# Mutational analysis of a nanobody designed against a GntR family regulator

The nanobody covers a helical surface of its target, a GntR family transcriptional regulator from Alphaproteobacteria. On this surface, alanine, leucine and isoleucine side chains lie among acidic residues and glutamines. All structures and outcomes here come from a structure prediction model, and none has been tested experimentally.

Target sequence: MADEIEGPQGQGAYRRLLEDIRSGALAPGARLRETDLAERLGISRTPVREAIRQLEADGLVVHLPRQGATIRSLDHAEVVELYEMRIVLEGTAARLAARAASDIELAELAALNTELGQAPAGPQARELNRVFHRTLIEAARNRFLIKAMSALQKTLLILGPTTLSDPGRAQTAVGEHAAVLAALQARDGLAAEIAMRAHVEAALSARIRGMRGRELPMEDGV

Starting nanobody sequence: QVQLQESGGGLVQAGGSLRLSCAASGNTRNILQMGWYRQAPGKEREFVASILLSRYAKYADSVKGRFTISRDNAKNTVYLQMNSLKPEDTAVYYCAVIVVKGLVPKPTPDYWGQGTQVTVSS

In silico complex, binder last:
């Protein structure tokens, strides 16, 4: 396996910044100042600039007048559009996985969902949820679907704080995953697709409620 | 039937590091979870870390931030990188695996290694 961490400092800086986005250390709307990032990462400004250009190519960074490079922030319509594609792709992934997933992959999904049900709400729940969905998408055995989902998964990083910080939503998500898993275990592609669509629709609803919660103190901007 | 061979134990000064390895052989195709447990003299065997096929890792609170578990699925080998070792980490460390026997995994290991001694001196 190639060691991408040992590649050019621009590739190493890119991975570090992407992890900062994933962890929330670089929030949507945050300004990316090359000198500050170079100091924090312990590297020169050139690989930081290269990393920012890569994040921009991925659609995670935009250049705003007077602010410069900034973590992209999606508006309401863009979030809805993103989830419309998630519903199609992840629903299809579930339908395909019902036939294609191995028994060990189904056991893995069950284990991940059990761990999710036991995890505290917040970052650990988010990580378990992410691994659950990625494992399912890979089990669909469609390389083009996997590639398309990889692009969308990067954009999911910039939606802001995880909705799974709410213990109620985290608990509800476990039940939604269980319904998908039951359909996969029954090898029922249509049922798996229906359950996954319902899950992603519930995820959209939770995301929209979370966005409204963040905007209440700043409703003069909406 | 899965056979587990641990290696990498030994004596180390407090603050030091060790890396444990455990190679699985035999019928390894159904290994779902690999992990490490430890047993100090006079104490019950306790969970240290585990890692799923997806590489999702779980740690006991006492080792979080100091120990890192990893696995190489092609070699059927699990590793435990133990940093910032303390005398309290002194124990026999056992490799353990859970294999798929149905669609719902059981929470207890199916196979165990013979163990490797880790001794952390003050």
């Amino acid at each position: 396996m190639a060691d991408e961490i040992e590649g050019p400092q621009g590739q190493g800086a890119y991975r570090r910044l992407l992890e900062d986005i994933r962890s929330g250390a670089l929030a949507p709307g945050a300004r990316l100042r090359e000198t500050d990032l170079a100091e924090r990462l312990g590297i020169s400004r050139t690989p930081v600039r290269e990393a920012i250009r890569q994040l921009e190519a991925d659609g995670l960074v935009v250049h705003l007048p007077r602010q410069g490079a900034t973590i992209r922030s999606l508006d309401h319509a863009e979030v809805v559009e993103l989830y419309e594609m998630r519903i199609v792709l992840e629903g299809t992934a579930a339908r395909l996985a019902a036939r294609a997933a191995s028994d060990i992959e189904l056991a893995e999904l069950a284990a991940l969902n059990t761990e999710l049900g036991q995890a505290p709400a917040g970052p650990q729940a988010r990580e378990l949820n992410r691994v659950f969905h990625r494992t399912l998408i890979e089990a669909a055995r469609n390389r083009f679907l996997i590639k398309a989902m990889s692009a969308l998964q990067k954009t999911l990083l910039i939606l802001g704080p995880t909705t799974l910080s709410d213990p109620g939503r985290a608990q509800t998500a476990v039940g939604e995953h269980a319904a998908v898993l039951a359909a996969l275990q029954a090898r029922d592609g249509l049922a798996a697709e229906i359950a996954m669509r319902a899950h992603v629709e519930a995820a959209l609803s939770a995301r929209i409620r979370g966005m409204r919660g963040r905007e209440l103190p700043m409703e003069d901007g909406v | 039937q899965v056979q587990l061979q641990e290696s990498g134990g030994g004596l180390v000064q407090a603050g030091g590091s060790l890396r444990l390895s455990c190679a699985a052989s035999g019928n390894t195709r159904n290994i779902l979870q690999m992990g490490w447990y430890r047993q100090a003299p006079g104490k019950e065997r306790e969970f240290v870390a585990s890692i799923l096929l997806s590489r999702y890792a779980k740690y006991a609170d006492s080792v979080k931030g100091r120990f890192t578990i990893s696995r190489d699925n092609a070699k059927n080998t699990v590793y435990l990188q133990m940093n910032s070792l303390k005398p309290e980490d002194t124990a026999v460390y056992y490799c353990a695996v859970i294999v798929v026997k149905g669609l719902v995994p059981k929470p207890t290991p199916d196979y165990w290694g013979q163990g490797t001694q880790v001794t952390v001196s003050s």

Residues are numbered sequentially along each chain, not by an antibody scheme, and all mutations are in the nanobody. The starting sequence is the first lead, and each design is built on and compared with the current lead.

At the start, Leu32 of CDR1 rests on target Ala107 and Glu108. In CDR2, Leu52, Leu53, Ser54 and Tyr56 cover a patch that includes target Ile104, Glu108, Leu112 and Leu128, while Lys58 forms a salt bridge with target Glu115. CDR3 places Val100, Leu103 and Pro105 along the target helix from Asp103 to Ala111.

## 1. Arg29 to Ile, Ser54 to Gly, Tyr56 to Lys

Mutating Arg29 to Ile, Ser54 to Gly and Tyr56 to Lys is predicted to impair binding severely. In the lead, Ser54 hydrogen bonds to target Glu108, Tyr56 lies against target Leu112 and Leu128 and bonds to Gln124, and Arg29 only grazes target Ile104. The mutant cannot be placed reliably, so its contacts are unknown. Losing the serine hydroxyl and the aromatic ring is a plausible cause, although the mutations are not tested separately.

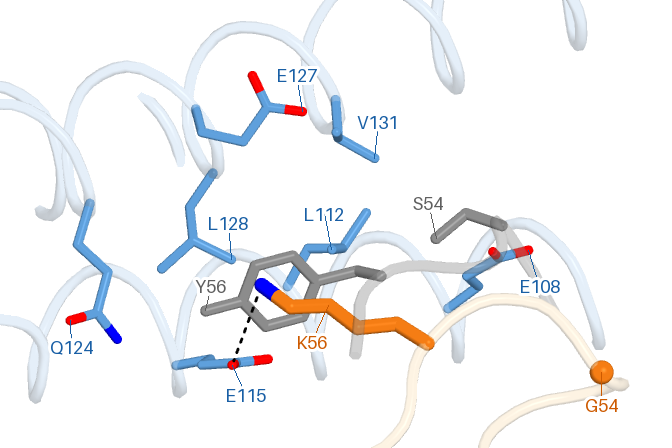
Tyr56 to Lys and Ser54 to Gly, with old side chains in gray, new ones in orange, and target residues including Glu108, Leu112, Gln124 and Leu128 in blue. The close-ups each come from a single predicted structure, whose polar contacts are dashed; only those that persist from model to model count as bonds in the text.

## 2. Leu53 to Thr, Tyr56 to Ile, Gly102 to Asp

With Leu53 to Thr, Tyr56 to Ile and Gly102 to Asp, predicted binding is greatly reduced, and no dependable binding geometry emerges. Threonine offers target Ile104 less nonpolar surface than Leu53 does, and isoleucine cannot reproduce the tyrosine's hydrogen bond to target Gln124. Gly102, which skims target Ala107, gives way to a negative charge near an acidic surface. Any of these could contribute.

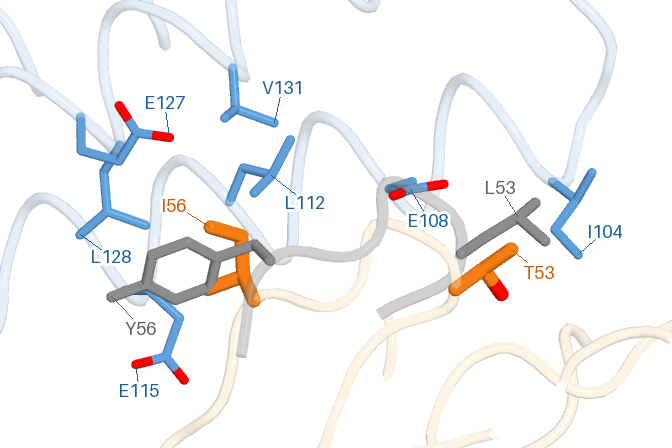
Tyr56 to Ile and Leu53 to Thr, with target residues including Ile104, Glu108, Leu112 and Leu128.

## 3. Leu103 to Gly

Leu103 to Gly alone reduces predicted binding. The leucine rests against target Asp103 and Gln185, whereas glycine makes no lasting contact. Even polar residues offer carbon atoms for packing, and the loss of that packing, or added loop flexibility, may explain the result.

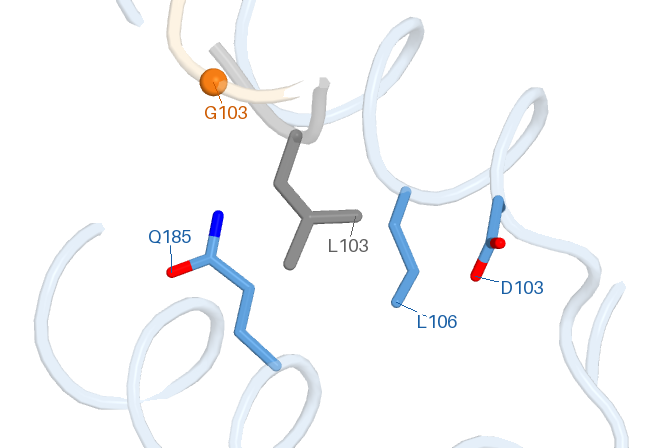
Leu103 to Gly beside target Asp103, Leu106 and Gln185.

## 4. Ile31 to Phe

Changing Ile31 to Phe is predicted to impair binding. The isoleucine has only marginal contact with target Ile104, and the larger ring finds no stable partner. So small a loss hardly explains the outcome, which may instead reflect a change in the shape of CDR1.

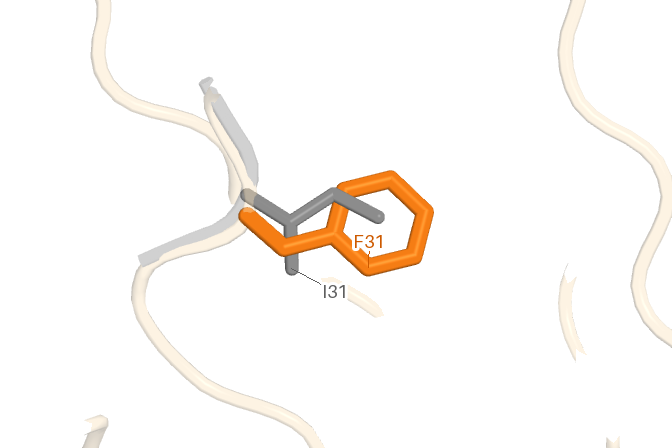
Ile31 to Phe, with no target residue near enough to draw.

## 5. Arg29 to Phe, Pro105 to Val

Arg29 to Phe with Pro105 to Val leaves predicted binding essentially unchanged. Position 29 brushes target Ile104 with either side chain. Pro105 sits against target Ala107 and Ala111, while valine keeps only a faint contact with Ala107, suggesting that the proline's packing is dispensable. The starting sequence remains the lead.

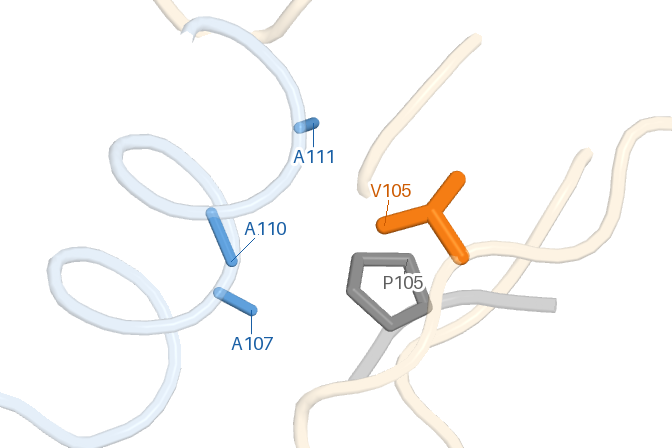
Pro105 to Val beside target Ala107, Ala110 and Ala111.

## 6. Leu53 to Arg, Arg55 to Gly, Pro105 to Val

Together, Leu53 to Arg, Arg55 to Gly and Pro105 to Val are predicted to improve binding. Arg53 retains the packing against target Ile104 and adds a salt bridge to Glu108. Arginine suits such a spot, since its carbon chain can cover a nonpolar residue while its charged tip reaches an acid.

Position 55 has no persistent target contact before or after, and Val105 gives up the proline's contacts. The salt bridge is an attractive explanation, but no design isolates it. All three mutations are carried forward in the new lead.

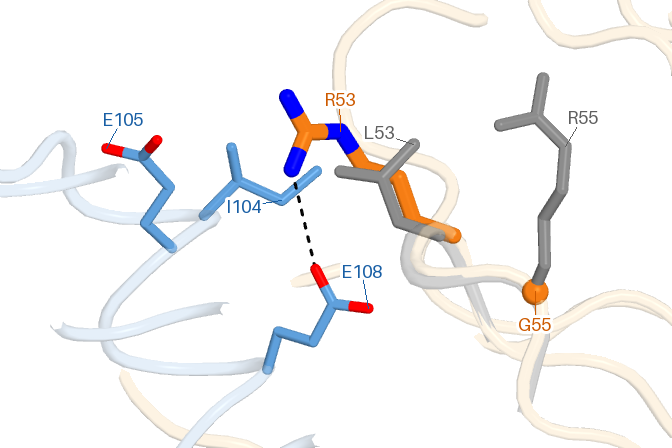
Leu53 to Arg and Arg55 to Gly, with target Ile104, Glu105 and Glu108.

## 7. Ile31 to Tyr, Val100 to Phe

Combining Ile31 to Tyr with Val100 to Phe reduces predicted binding. Phe100 keeps the valine's contacts with target Ile104 and Ala107 and also reaches Asp103, while Tyr31, like isoleucine, only grazes Ile104. These contacts do not account for the decline. Design 4 hints that an aromatic residue at position 31 is unfavorable, though Phe100 may also play a part.

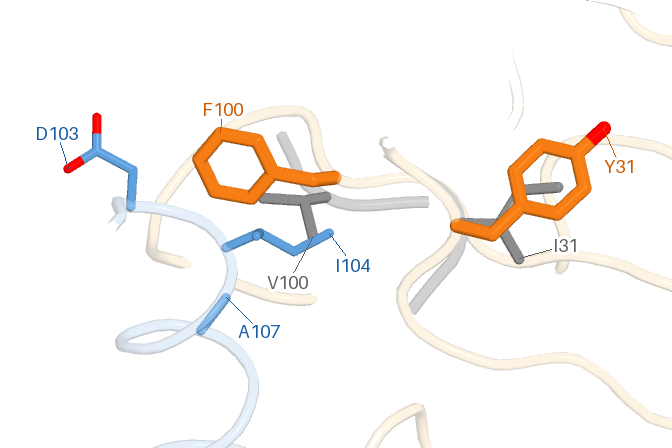
Val100 to Phe and Ile31 to Tyr, with target Asp103, Ile104 and Ala107.

## 8. Arg29 to Ser, Lys101 to Val

After mutation of Arg29 to Ser and Lys101 to Val, predicted binding is improved. The contacts offer no clear reason: position 29 still skims target Ile104, and position 101 has no consistent partner on the target in either form. Replacing these long, flexible, charged side chains may affect how the loops settle. This design becomes the current lead.

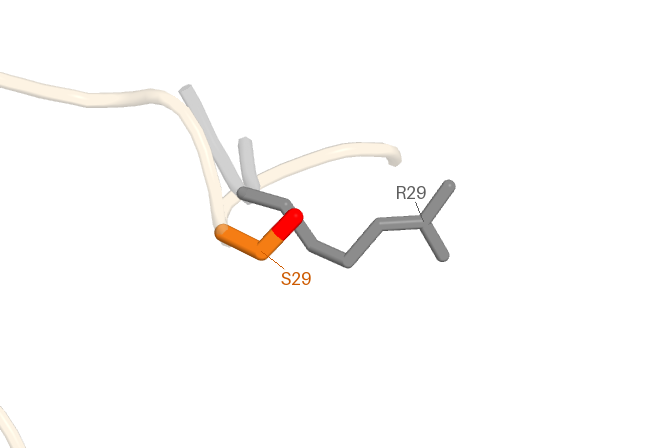
Arg29 to Ser, with no target residue close enough to show.

## 9. Leu32 to Pro, Leu103 to Phe

Leu32 to Pro with Leu103 to Phe sharply reduces predicted binding. Phe103 meets the same target residues as the leucine (Asp103, Leu106 and Gln185). Leu32, however, packs against target Glu108, and proline makes only glancing contact there and at Ile104.

Val105 gains packing on target Ala111, but CDR2 loosens. Ser54 loses a backbone hydrogen bond that it makes to target Arg134 in the lead, and Tyr56 and Lys58 lose their packing against target Leu112 and Glu115, respectively. Proline restricts the backbone and may shift how the nanobody sits, although its effect is not isolated.

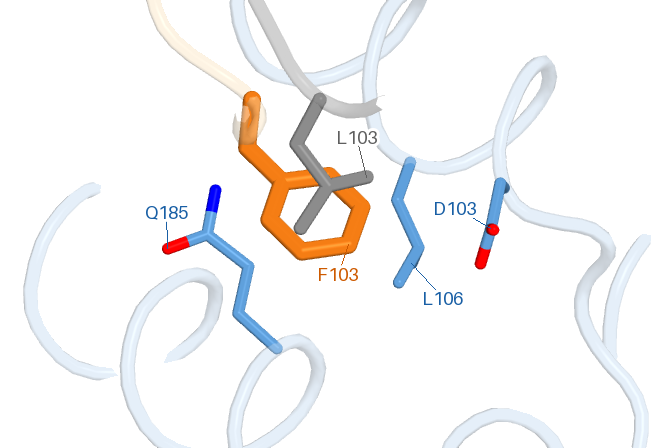
Leu103 to Phe beside target Asp103, Leu106 and Gln185.

## 10. Ile98 to Asn

The single mutation Ile98 to Asn is predicted to improve binding. Neither residue contacts the target consistently, and nearby Val100 even loses its packing against target Ile104. The gain is therefore presumably indirect, perhaps through the conformation at the base of CDR3. Asn98 is kept in the new lead.

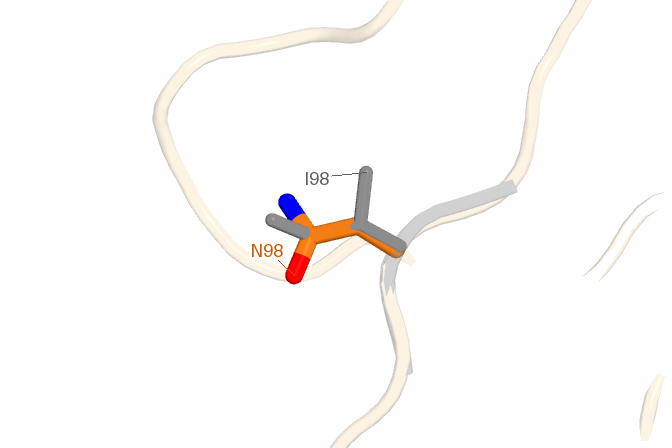
Ile98 to Asn, with no target residue within drawing distance.

## 11. Lys106 to Arg

Lys106 to Arg makes no appreciable difference to predicted binding. The exchange preserves the positive charge, and neither side chain engages the target steadily. The mutation is not retained.

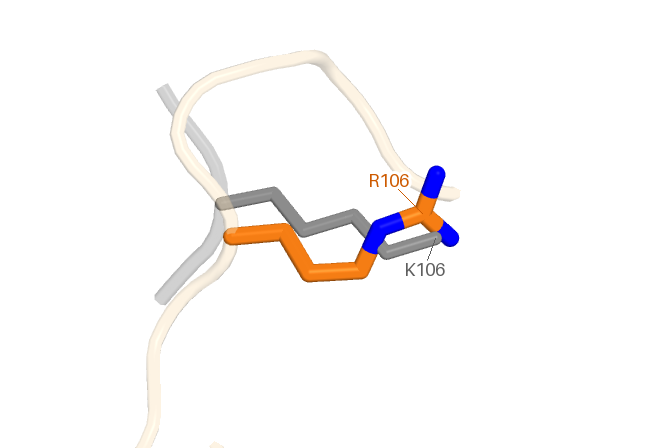
Lys106 to Arg, with no target residue near enough to appear.

## 12. Ile31 to Gln, Leu52 to Ile

Ile31 to Gln and Leu52 to Ile are together predicted to impair binding substantially. Leu52 covers target Ala111 and Leu112, but isoleucine, which branches closer to the backbone, reaches only Leu112. This suggests that shape matters here as well as hydrophobicity. Gln31 keeps the slight contact with target Ile104, yet it may share responsibility, given the earlier results at that position.

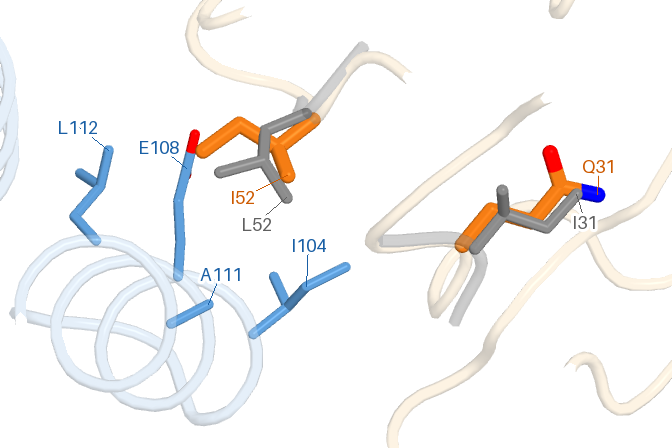
Leu52 to Ile and Ile31 to Gln, with target Ile104, Glu108, Ala111 and Leu112.

## 13. Leu103 to Gly, Val104 to Lys, Lys106 to Arg

With Leu103 to Gly, Val104 to Lys and Lys106 to Arg, predicted binding is about the same. Gly103 loses target Gln185 and scarcely reaches Asp103, while nanobody positions 104 and 106 remain without stable contacts. Val100 regains its packing on target Ile104, which might offset a deletion of side-chain bulk that is costly in design 3. The current lead stands.

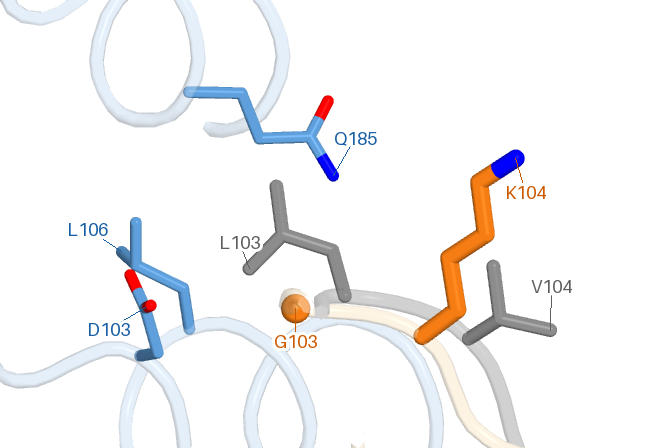
Leu103 to Gly and Val104 to Lys, with target Asp103, Leu106 and Gln185.

## 14. Leu32 to Pro, Leu52 to Phe, Ser54 to Leu

Introducing Leu32 to Pro, Leu52 to Phe and Ser54 to Leu greatly reduces predicted binding. In the lead, these residues cover target Glu108, Ala111 and Leu112, but the mutant has no trustworthy placement. Proline may distort CDR1, phenylalanine may crowd the helix, and leucine lacks the hydroxyl that Ser54 offers to target Glu108. Their individual effects cannot be separated.

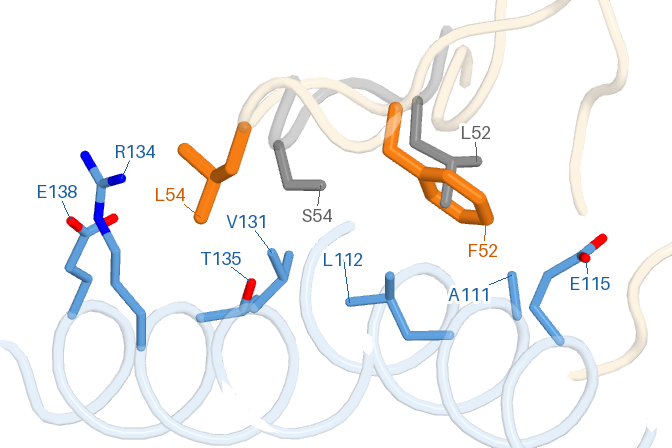
Ser54 to Leu and Leu52 to Phe, with target residues including Ala111, Leu112, Val131 and Arg134.

## 15. Ser54 to Thr

Ser54 to Thr is predicted to impair binding. Serine packs against target Glu108, hydrogen bonds to it, and makes backbone hydrogen bonds with both Glu108 and Arg134. Of these, threonine keeps only the backbone bond with Glu108, and it now leans on target Val131. Its extra methyl group probably disturbs the polar geometry, at a cost the new packing does not repay.

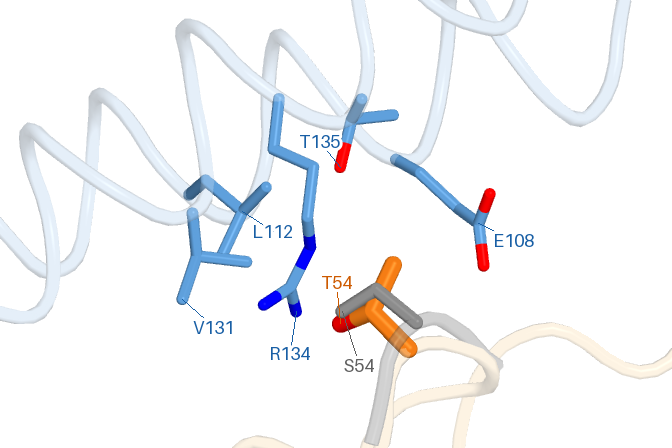
Ser54 to Thr among target Glu108, Leu112, Val131, Arg134 and Thr135.

## Final design

Design 10 is the best overall, carrying Arg29 to Ser, Leu53 to Arg, Arg55 to Gly, Ile98 to Asn, Lys101 to Val and Pro105 to Val. Its predicted binding is much improved over the start, although the interface is modelled with only moderate confidence.

Final nanobody sequence: QVQLQESGGGLVQAGGSLRLSCAASGNTSNILQMGWYRQAPGKEREFVASILRSGYAKYADSVKGRFTISRDNAKNTVYLQMNSLKPEDTAVYYCAVNVVVGLVVKPTPDYWGQGTQVTVSS

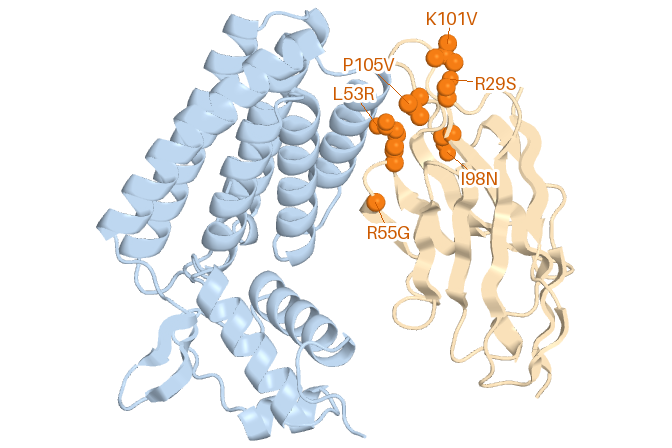
The final complex, with the target in pale blue, the nanobody in pale orange, and side chains that differ from the start as orange spheres.

## What this target wants from a binder

The predictions favor an interface carried mainly by CDR2 around target Glu108. Position 54 is best served by a small hydroxyl side chain, with serine preferred even to threonine. The favored designs keep Leu52 over target Ala111 and Leu112, and Tyr56 over target Leu112 and Leu128 with its hydrogen bond to Gln124, though both positions are varied only alongside others.

Long basic side chains appear to suit positions 53 and 58. Arg53 covers target Ile104, although in the final model its link to Glu108 is a backbone hydrogen bond rather than a salt bridge. Lys58, which is never mutated, pairs with target Glu115. Aliphatic residues complete the interface: Leu32 on target Glu108, Val100 on target Ala107, and Leu103 on target Asp103 and Gln185, the last mattering more in some backgrounds than others.

The predictions argue against replacing Ile31, particularly with an aromatic residue, and against enlarging Ser54. On the evidence of combined mutations, they also disfavor proline at position 32 and replacement of Leu52 or Tyr56. Positions with little or no target contact still deserve attention, since asparagine at position 98 improves predicted binding without any steady contact of its own.